# Reshaping a minibinder against a CheW-like protein

The surface this binder covered was a patchwork: a strand region with aromatic side chains, neighbouring loops, and a helix mixing greasy and positively charged residues. It belonged to a CheW-like domain-containing protein from Marinobacterium.

Target sequence: MVEQAGVPLAGAERGAENTEVGDVRHGFQLGAHRLMLAAGTFAELASKTHICVLPDTPAWFSGFINHRGHTVPVYDLNLLLGQGATDLSRQYWILLIDRQPSTLGIILRQIPVALRDPEAIADDNSAHLPDPLASCQTGFYRVQQQCWGELDHHALIRHLKRSFRESAMPVVHNSNKNNELS

Starting minibinder, 67 residues: SEISSFYGYRLKIIFIPAEDGEYFVIIILLDKNGKPVASVVLDINLEDDEDIEFLEFLIKKLLKKVR

The predicted pose of the binder on its target:
Amino acid sequence: MVEQAGVPLAGAERGAENTEVGDVRHGFQLGAHRLMLAAGTFAELASKTHICVLPDTPAWFSGFINHRGHTVPVYDLNLLLGQGATDLSRQYWILLIDRQPSTLGIILRQIPVALRDPEAIADDNSAHLPDPLASCQTGFYRVQQQCWGELDHHALIRHLKRSFRESAMPVVHNSNKNNELS
Amino acid sequence: SEISSFYGYRLKIIFIPAEDGEYFVIIILLDKNGKPVASVVLDINLEDDEDIEFLEFLIKKLLKKVR
């Protein structure tokens, strides 16, 4: 009970049972970028499962999986950052973030880690997240001399929703060529 | 013209609830073997007539890809 990462908040008081539980965050990497989830964010690794890949979707949308009977969207954020697609024929992990029905999956090329007692720090260039994730960053933290950027996954979801709608809209290339008169 | 009526093809629509009362919608056109051959993904608000009209437009566009 004590020392358990992800201990439910039920029964937790303001520091009443503060016996080494501490602040534990889920950390993950996208290339050289080190990210962590906000405090209290539920996350788990998916069991090995098949990603249902869909045609005509943005490349950064890997598809969906069935997780405990629910359809979960899965994203390759490395593609979103312009760093090339993850090769799904090789080792990868899916980090599931948040609880159903709002769960999303993030494809990772490195196993995620537990970050213990991260220290909030001032803005630090080494922990800046690149666009478009910069707009989803809510903090800067240090853990054992490495800097991590805090990601708000709700802001990420809003960005992805906007990006889907933009990708579904017709592209207009000829501003003056709508059925050109002769 | 297309030979693609709906014969041998199926349309599958998945609605995933979102936190703000909207739905993340996945629309999939499947061939006779169950393989996805076209799809559309977007968020919609089921109470917004413009979103419903846009959804209908995208479904029609998707169905035009059937051979």
């Amino acid at each position: 009970m004590v020392e358990q990462a992800g201990v439910p908040l039920a029964g937790a008081e303001r520091g009443a049972e503060n016996t080494e539980v501490g602040d534990v965050r889920h950390g993950f990497q996208l290339g050289a970028h080190r990210l962590m989830l906000a405090a209290g964010t539920f996350a788990e690794l998916a069991s090995k499962t098949h990603i249902c890949v869909l045609p005509d979707t943005p490349a950064w949308f890997s598809g969906f999986i069935n997780h405990r009977g629910h359809t979960v969207p899965v994203y390759d954020l490395n593609l979103l950052l312009g760093q090339g697609a993850t090769d799904l024929s090789r080792q990868y992990w899916i980090l599931l973030i948040d609880r159903q029905p709002s769960t999303l999956g993030i494809i990772l090329r490195q196993i995620p880690v537990a970050l213990r007692d991260p220290e909030a720090i001032a803005d630090d260039n080494s922990a800046h997240l690149p666009d478009p994730l910069a707009s989803c960053q809510t903090g800067f933290y240090r853990v054992q001399q490495q800097c991590w950027g805090e990601l708000d996954h709700h802001a990420l979801i809003r960005h992805l929703k906007r990006s889907f709608r933009e990708s579904a809209m017709p592209v207009v290339h000829n501003s003056n060529k709508n059925n050109e008169l002769s | 013209s297309e030979i693609s009526s709906f014969y041998g093809y199926r349309l599958k629509i998945i609605f995933i609830p979102a936190e703000d009362g909207e739905y993340f919608v996945i629309i999939i056109l499947l061939d006779k073997n169950g393989k996805p051959v076209a799809s559309v993904v977007l968020d919609i608000n089921l109470e917004d007539d413009e979103d419903i009209e846009f959804l209908e437009f995208l479904i029609k566009k998707l169905l035009k890809k059937v051979r």

Nothing here was measured; every structure and every effect on binding was predicted.

At the outset, the binder's strands 2, 3 and 4 lay across target residues including Leu54, Phe61, Phe64 and Phe164, while its helix met the target between Arg165 and Pro170 and also reached Asp56. A script chose each replacement and applied it to the best design so far, the incumbent.

## I14V

For the I14V mutant, predicted affinity fell relative to the starting design. Binder Ile14, on strand 2, had rested against target Phe64 and Thr71. Valine is one carbon shorter and may have covered them less well, but the mutant could not be placed reliably on the target, so its contacts were unknown.

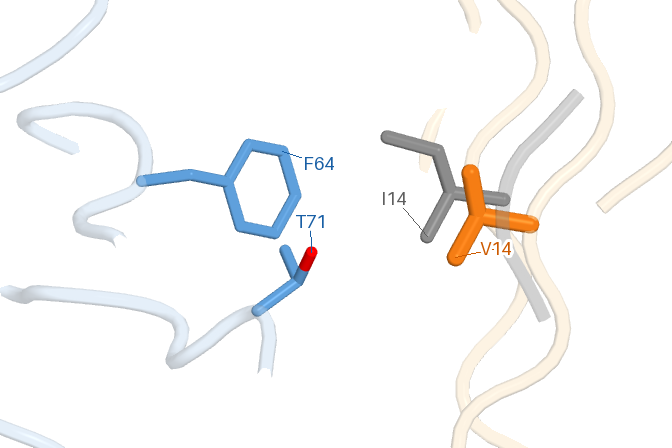
I14V beside target Phe64 and Thr71, with the old side chain gray, the new one orange and target residues blue. Throughout, dashed lines are the polar contacts of just the one model drawn; only those that persist from model to model count as bonds in the text.

## D20N

With D20N, modelled binding held. Neither aspartate nor asparagine at this binder loop position made lasting contact with the target, which probably explains why removing the charge mattered little. A tie did not displace the incumbent.

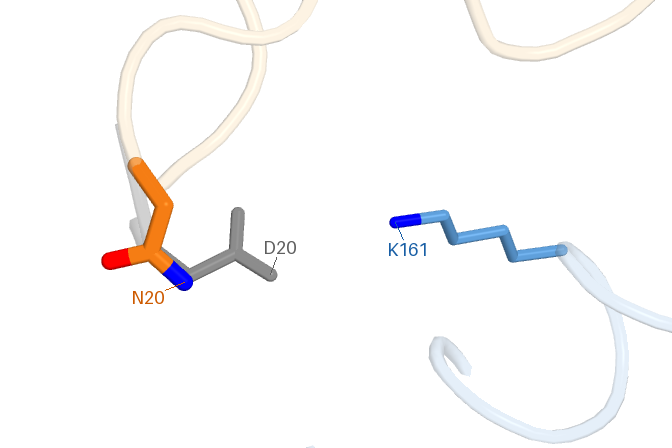
D20N, shown with target Lys161.

## A38P

The predicted verdict on A38P was weaker binding. Binder Ala38, on strand 4, had only grazed target Pro55 and Asp56, and the mutant had no dependable bound arrangement. Proline restricts the backbone and lacks an amide hydrogen, so it may have distorted the strand.

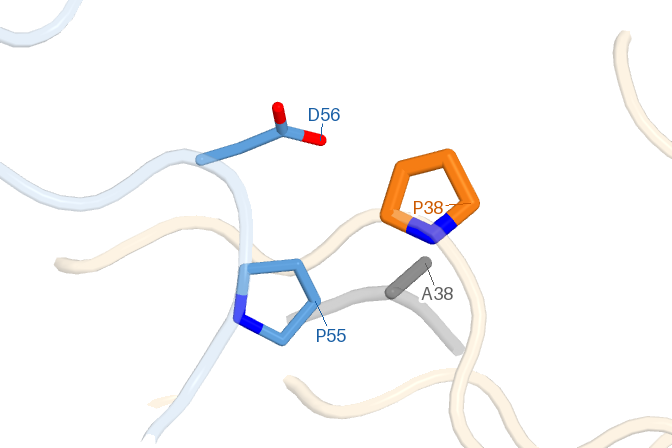
A38P beside target Pro55 and Asp56.

## S39G

Expected affinity dropped for the S39G mutant. Binder Ser39, on strand 4, had leaned on target Leu54 and hydrogen-bonded to the backbone of Pro55. Glycine has no side chain for either job, which plausibly loosened the hold on this loop, though the mutant's placement was too uncertain to tell.

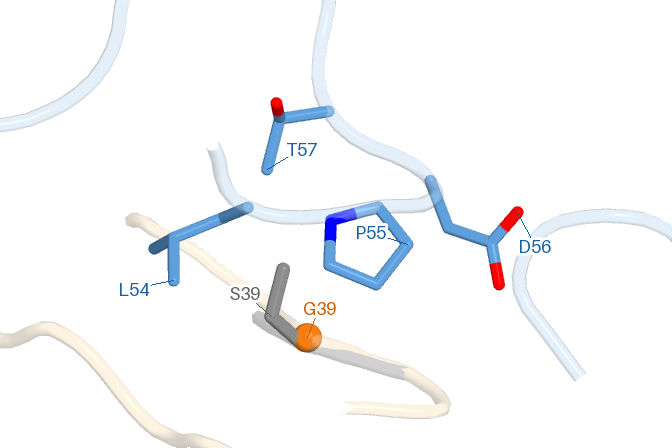
S39G with target Leu54, Pro55, Asp56 and Thr57.

## F54Y

F54Y left predicted binding about where it was. In the binder's helix, Phe54 had touched target Met169; tyrosine instead lay against target Val172 and hydrogen-bonded to its backbone. Binder Val41 meanwhile lost contact with target Phe61. Gains and losses may have cancelled, and the starting design stayed.

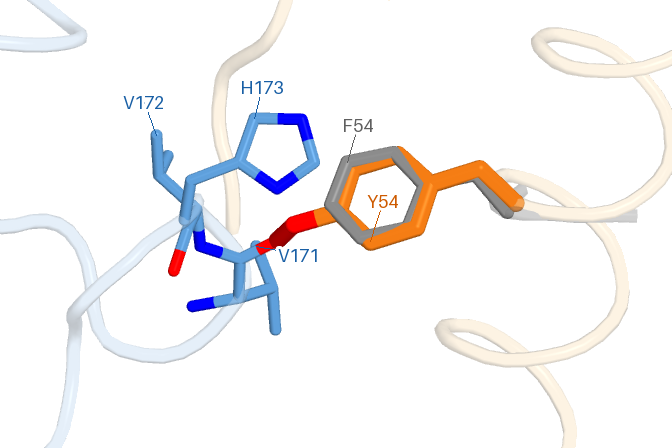
F54Y with target Val171, Val172 and His173, the old binder laid onto the new pose.

## A38S

The computed verdict on A38S was improved binding. Where alanine had merely brushed the target loop, binder Ser38 hydrogen-bonded to target Asp56. Next door, binder Ser39 gained a backbone-to-backbone hydrogen bond with target Pro55.

A small hydroxyl group suits a carboxylate partner, and serine, unlike proline, leaves the backbone free to adopt normal strand geometry. The replacement probably fastened strand 4 more securely to the loop. This mutant became the incumbent.

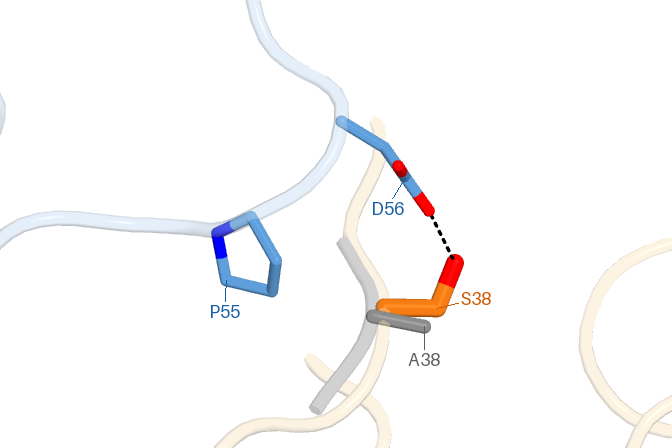
A38S beside target Pro55 and Asp56.

## E19N

For the E19N mutant, predicted affinity stayed level. Binder Glu19, on strand 2, made only glancing contact with target His154 in this incumbent, and the shorter, neutral asparagine found no regular partner. There was apparently little to lose, and glutamate remained.

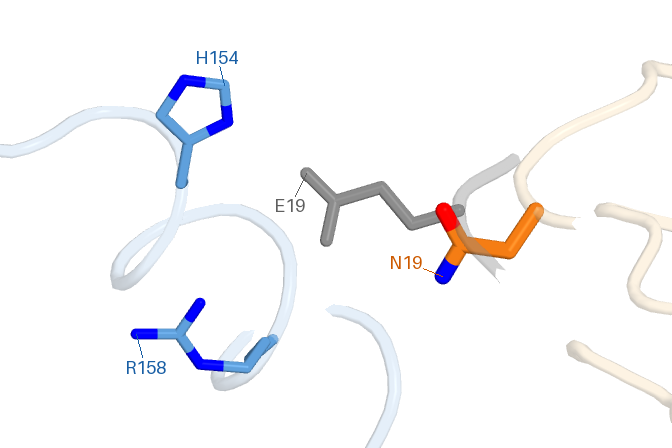
E19N with target His154 and Arg158.

## S39G on the A38S background

When S39G was made in the new incumbent, modelled binding held. Binder Gly39 gave up serine's contact with target Leu54 and its side-chain hydrogen bond to Pro55, and binder Pro36 also came away from that proline.

However, the backbone-to-backbone bond with target Pro55 survived, as it needs no side chain. The extra anchoring that came with A38S likely made a previously harmful replacement tolerable. With no gain, Ser39 was kept.

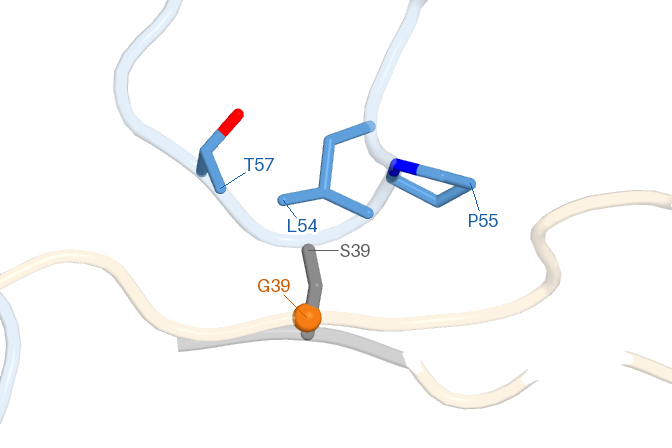
S39G with target Leu54, Pro55 and Thr57.

## D43S

The predicted verdict on D43S was steady binding. Binder Asp43, on strand 4, had lain against target Lys161 and made a backbone hydrogen bond with Arg165. Serine kept only the Lys161 contact, suggesting that neither that bond nor the negative charge contributed much. The incumbent stood.

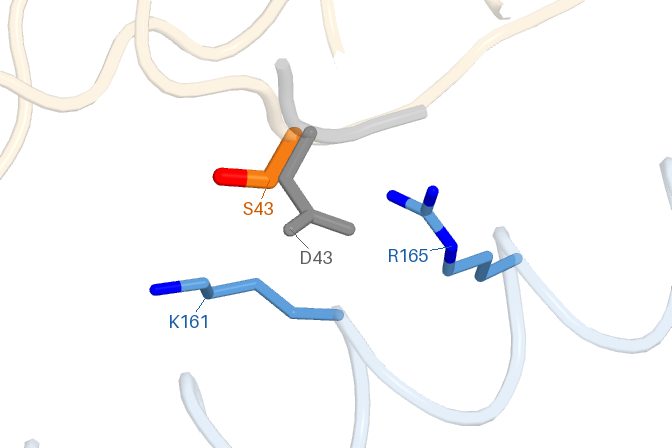
D43S beside target Lys161 and Arg165.

## L58K

Predicted affinity fell steeply for the L58K mutant. Leu58, in the binder's helix, had nestled against target Ala168, and with lysine no trustworthy complex emerged. Alanine's methyl group offers a charge no compensation, so the cost may have come from putting lysine into a nonpolar contact.

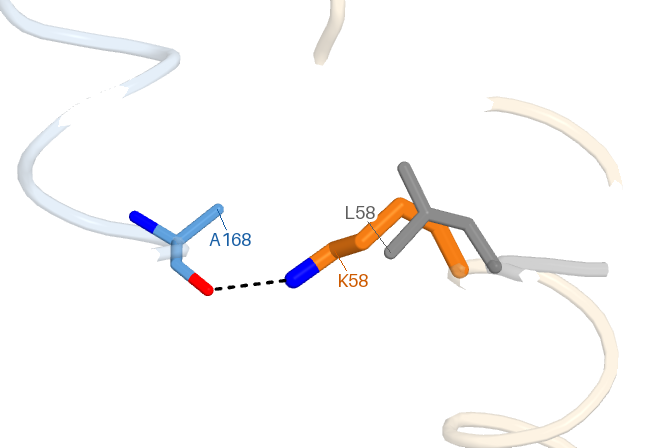
L58K beside target Ala168.

## S39W

S39W made modelled binding much worse. Binder Ser39 had sat close against target Leu54 and Pro55, whereas the mutant could not be positioned with confidence. Since glycine was tolerated in this same incumbent, bulk was the likely problem: tryptophan's rings may have kept the backbones from meeting.

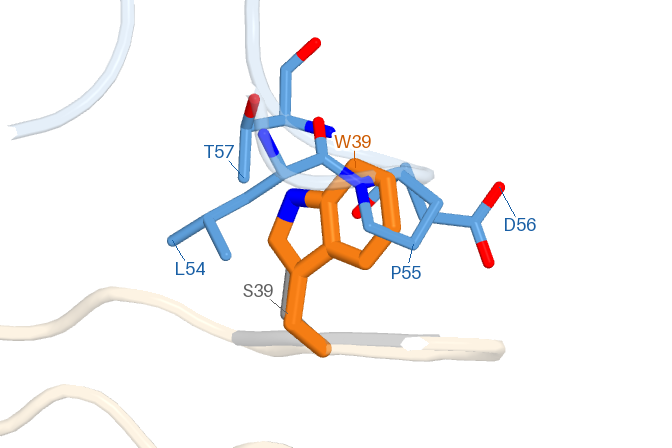
S39W laid onto the earlier design's pose, with target Leu54, Pro55, Asp56 and Thr57.

## F24M

The computed verdict on F24M was stronger binding. In the incumbent, Phe24 on binder strand 3 touched target Pro73 and Phe164. Methionine kept both and also reached target Phe61, a contact phenylalanine had made in the starting design.

Methionine is hydrophobic but flexible, and may have followed this uneven patch better than a rigid ring. F24M was carried forward alongside A38S.

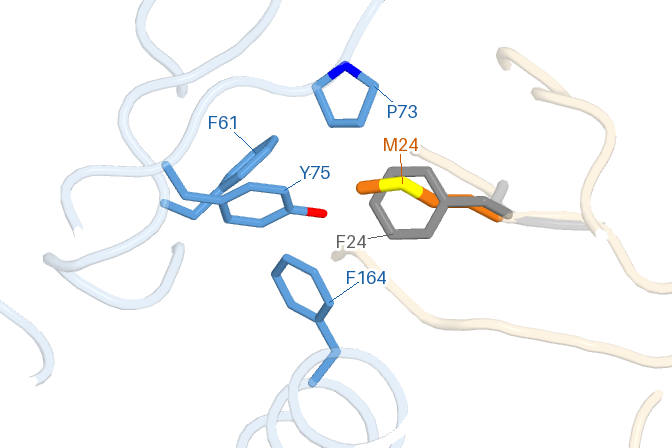
F24M among target Phe61, Pro73, Tyr75 and Phe164.

## K60R

For the K60R mutant, expected affinity stayed level. Neither positive side chain at this binder helix position engaged the target consistently. Elsewhere, binder Pro17 gained contact with target Pro101, while binder Glu19 lost a hydrogen bond to target Ser102. The replacement was not kept.

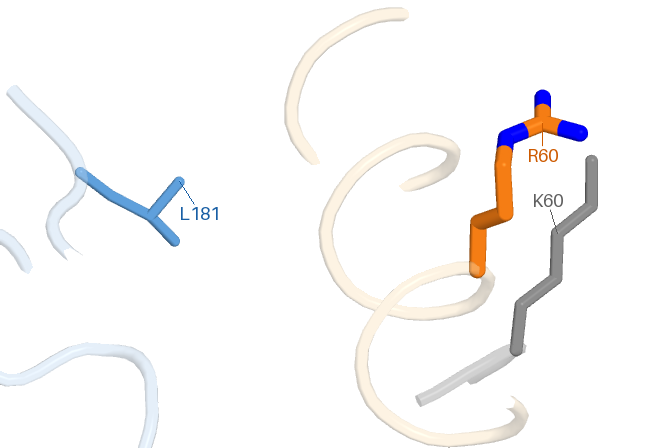
K60R, shown with target Leu181.

## K60M

With K60M, predicted binding held. Methionine removed the charge but, like lysine, formed no persistent target contact. Binder position 60 thus appeared to lie outside the working interface, and lysine stayed.

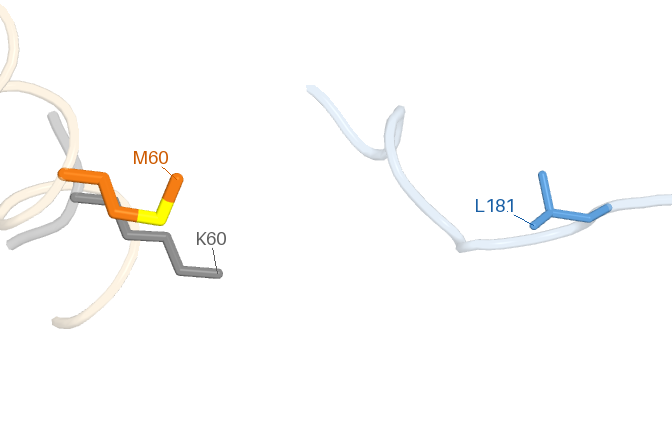
K60M, shown with target Leu181.

## F57S

The modelled verdict on F57S was weaker binding. Phe57, in the binder's helix, had pressed against target Pro170, and serine found no stable contact. The binder shifted, and its Glu19 lost the hydrogen bond to target Ser102. Aromatic faces pair well with proline rings, so this contact may have helped seat the helix.

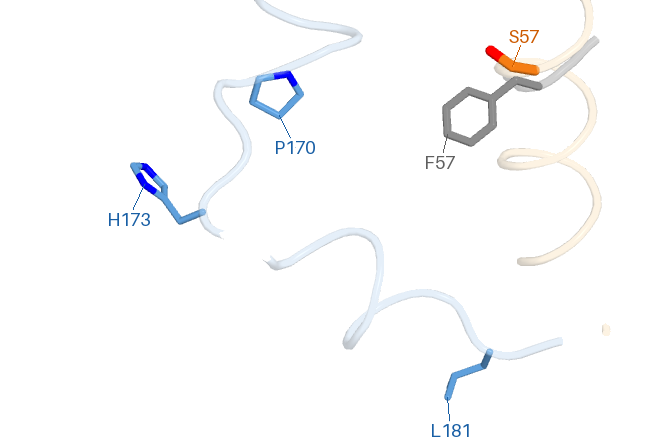
F57S with target Pro170, His173 and Leu181.

## D51G

Predicted affinity was about unchanged for the D51G mutant. Glycine erased the salt bridge from Asp51, in the binder's helix, to target Arg165. Binder Glu19 also lost its hydrogen bonds to target Ser102 and His154, and binder Leu58 left target Ala168, while binder Pro17 gained target Pro101. The contacts did not explain why these losses cost so little. Asp51 remained.

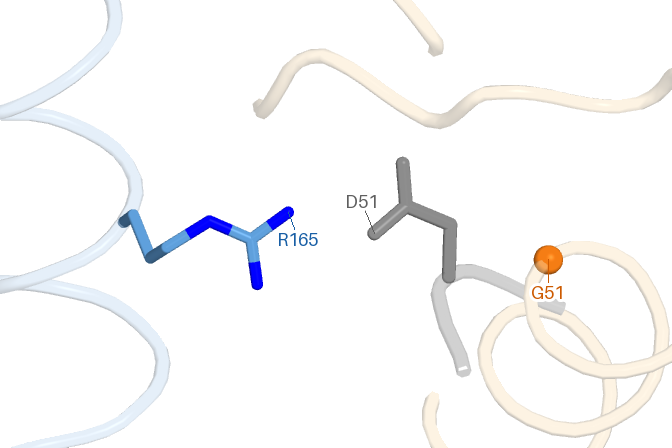
D51G beside target Arg165.

## A18I

A18I worsened computed binding. Ala18, on binder strand 2, had skimmed target Pro101. Isoleucine made a backbone hydrogen bond with target Ser102, and binder Pro17 met target Pro101, but binder Glu19 lost its bonds to target Ser102 and His154.

D51G had shed those same bonds without penalty, so they were an incomplete explanation. The larger, branched side chain may have fitted awkwardly.

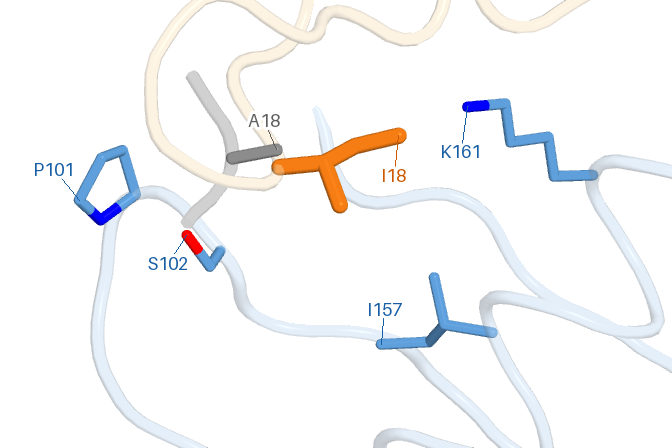
A18I with target Pro101, Ser102, Ile157 and Lys161.

## D43F

The predicted verdict on D43F was greatly improved binding. Binder Phe43 kept the contact with target Lys161, gave up the backbone hydrogen bond with Arg165, and settled against target Phe164.

Serine had removed the charge here without benefit, albeit before F24M, so the gain probably came from the ring itself. It could cover both the hydrocarbon stem of the lysine and the neighbouring aromatic, extending the patch already held by binder Met24 and Val41. This mutant became the incumbent.

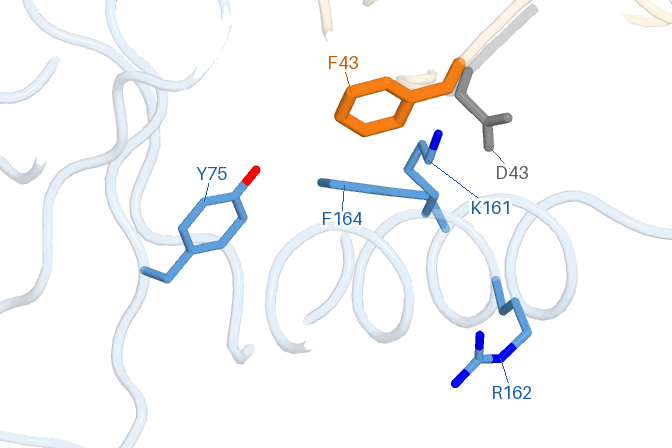
D43F among target Tyr75, Lys161, Arg162 and Phe164.

## A38S+F24M+D43F

The best design overall carried A38S+F24M+D43F. Its interface was modelled with confidence, and its predicted binding was far better than the starting design's.

Final sequence: SEISSFYGYRLKIIFIPAEDGEYMVIIILLDKNGKPVSSVVLFINLEDDEDIEFLEFLIKKLLKKVR

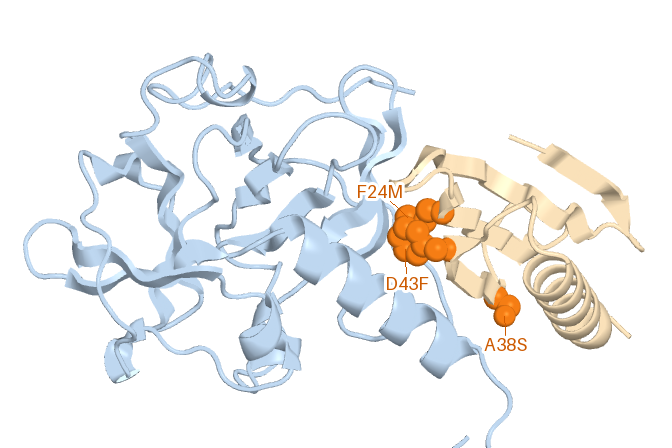
The final complex, with the target pale blue, the binder pale orange and the side chains that differ from the start as orange spheres.

## What this target wants from a binder

The predictions favored hydrophobic cover around target Phe164: flexible methionine at binder position 24, valine at 41 and an aromatic ring at 43. Binder Ile16, Ile26 and Ile28 also touched the target, though they were never varied.

At the target's Pro55 and Asp56, they favored small residues and hydrogen bonds, with serine at binder positions 38 and 39. In the binder's helix, they favored keeping nonpolar Phe57 and Leu58 against target Pro170 and Ala168, respectively. Binder positions 20 and 60 tolerated the replacements tried, and the Asp51 salt bridge appeared dispensable.

The binder changes to avoid, by these predictions, were proline at 38, bulk at 18 or 39, lysine at 58, and smaller side chains at 14 or 57. Glycine at 39 was acceptable only with Ser38 beside it.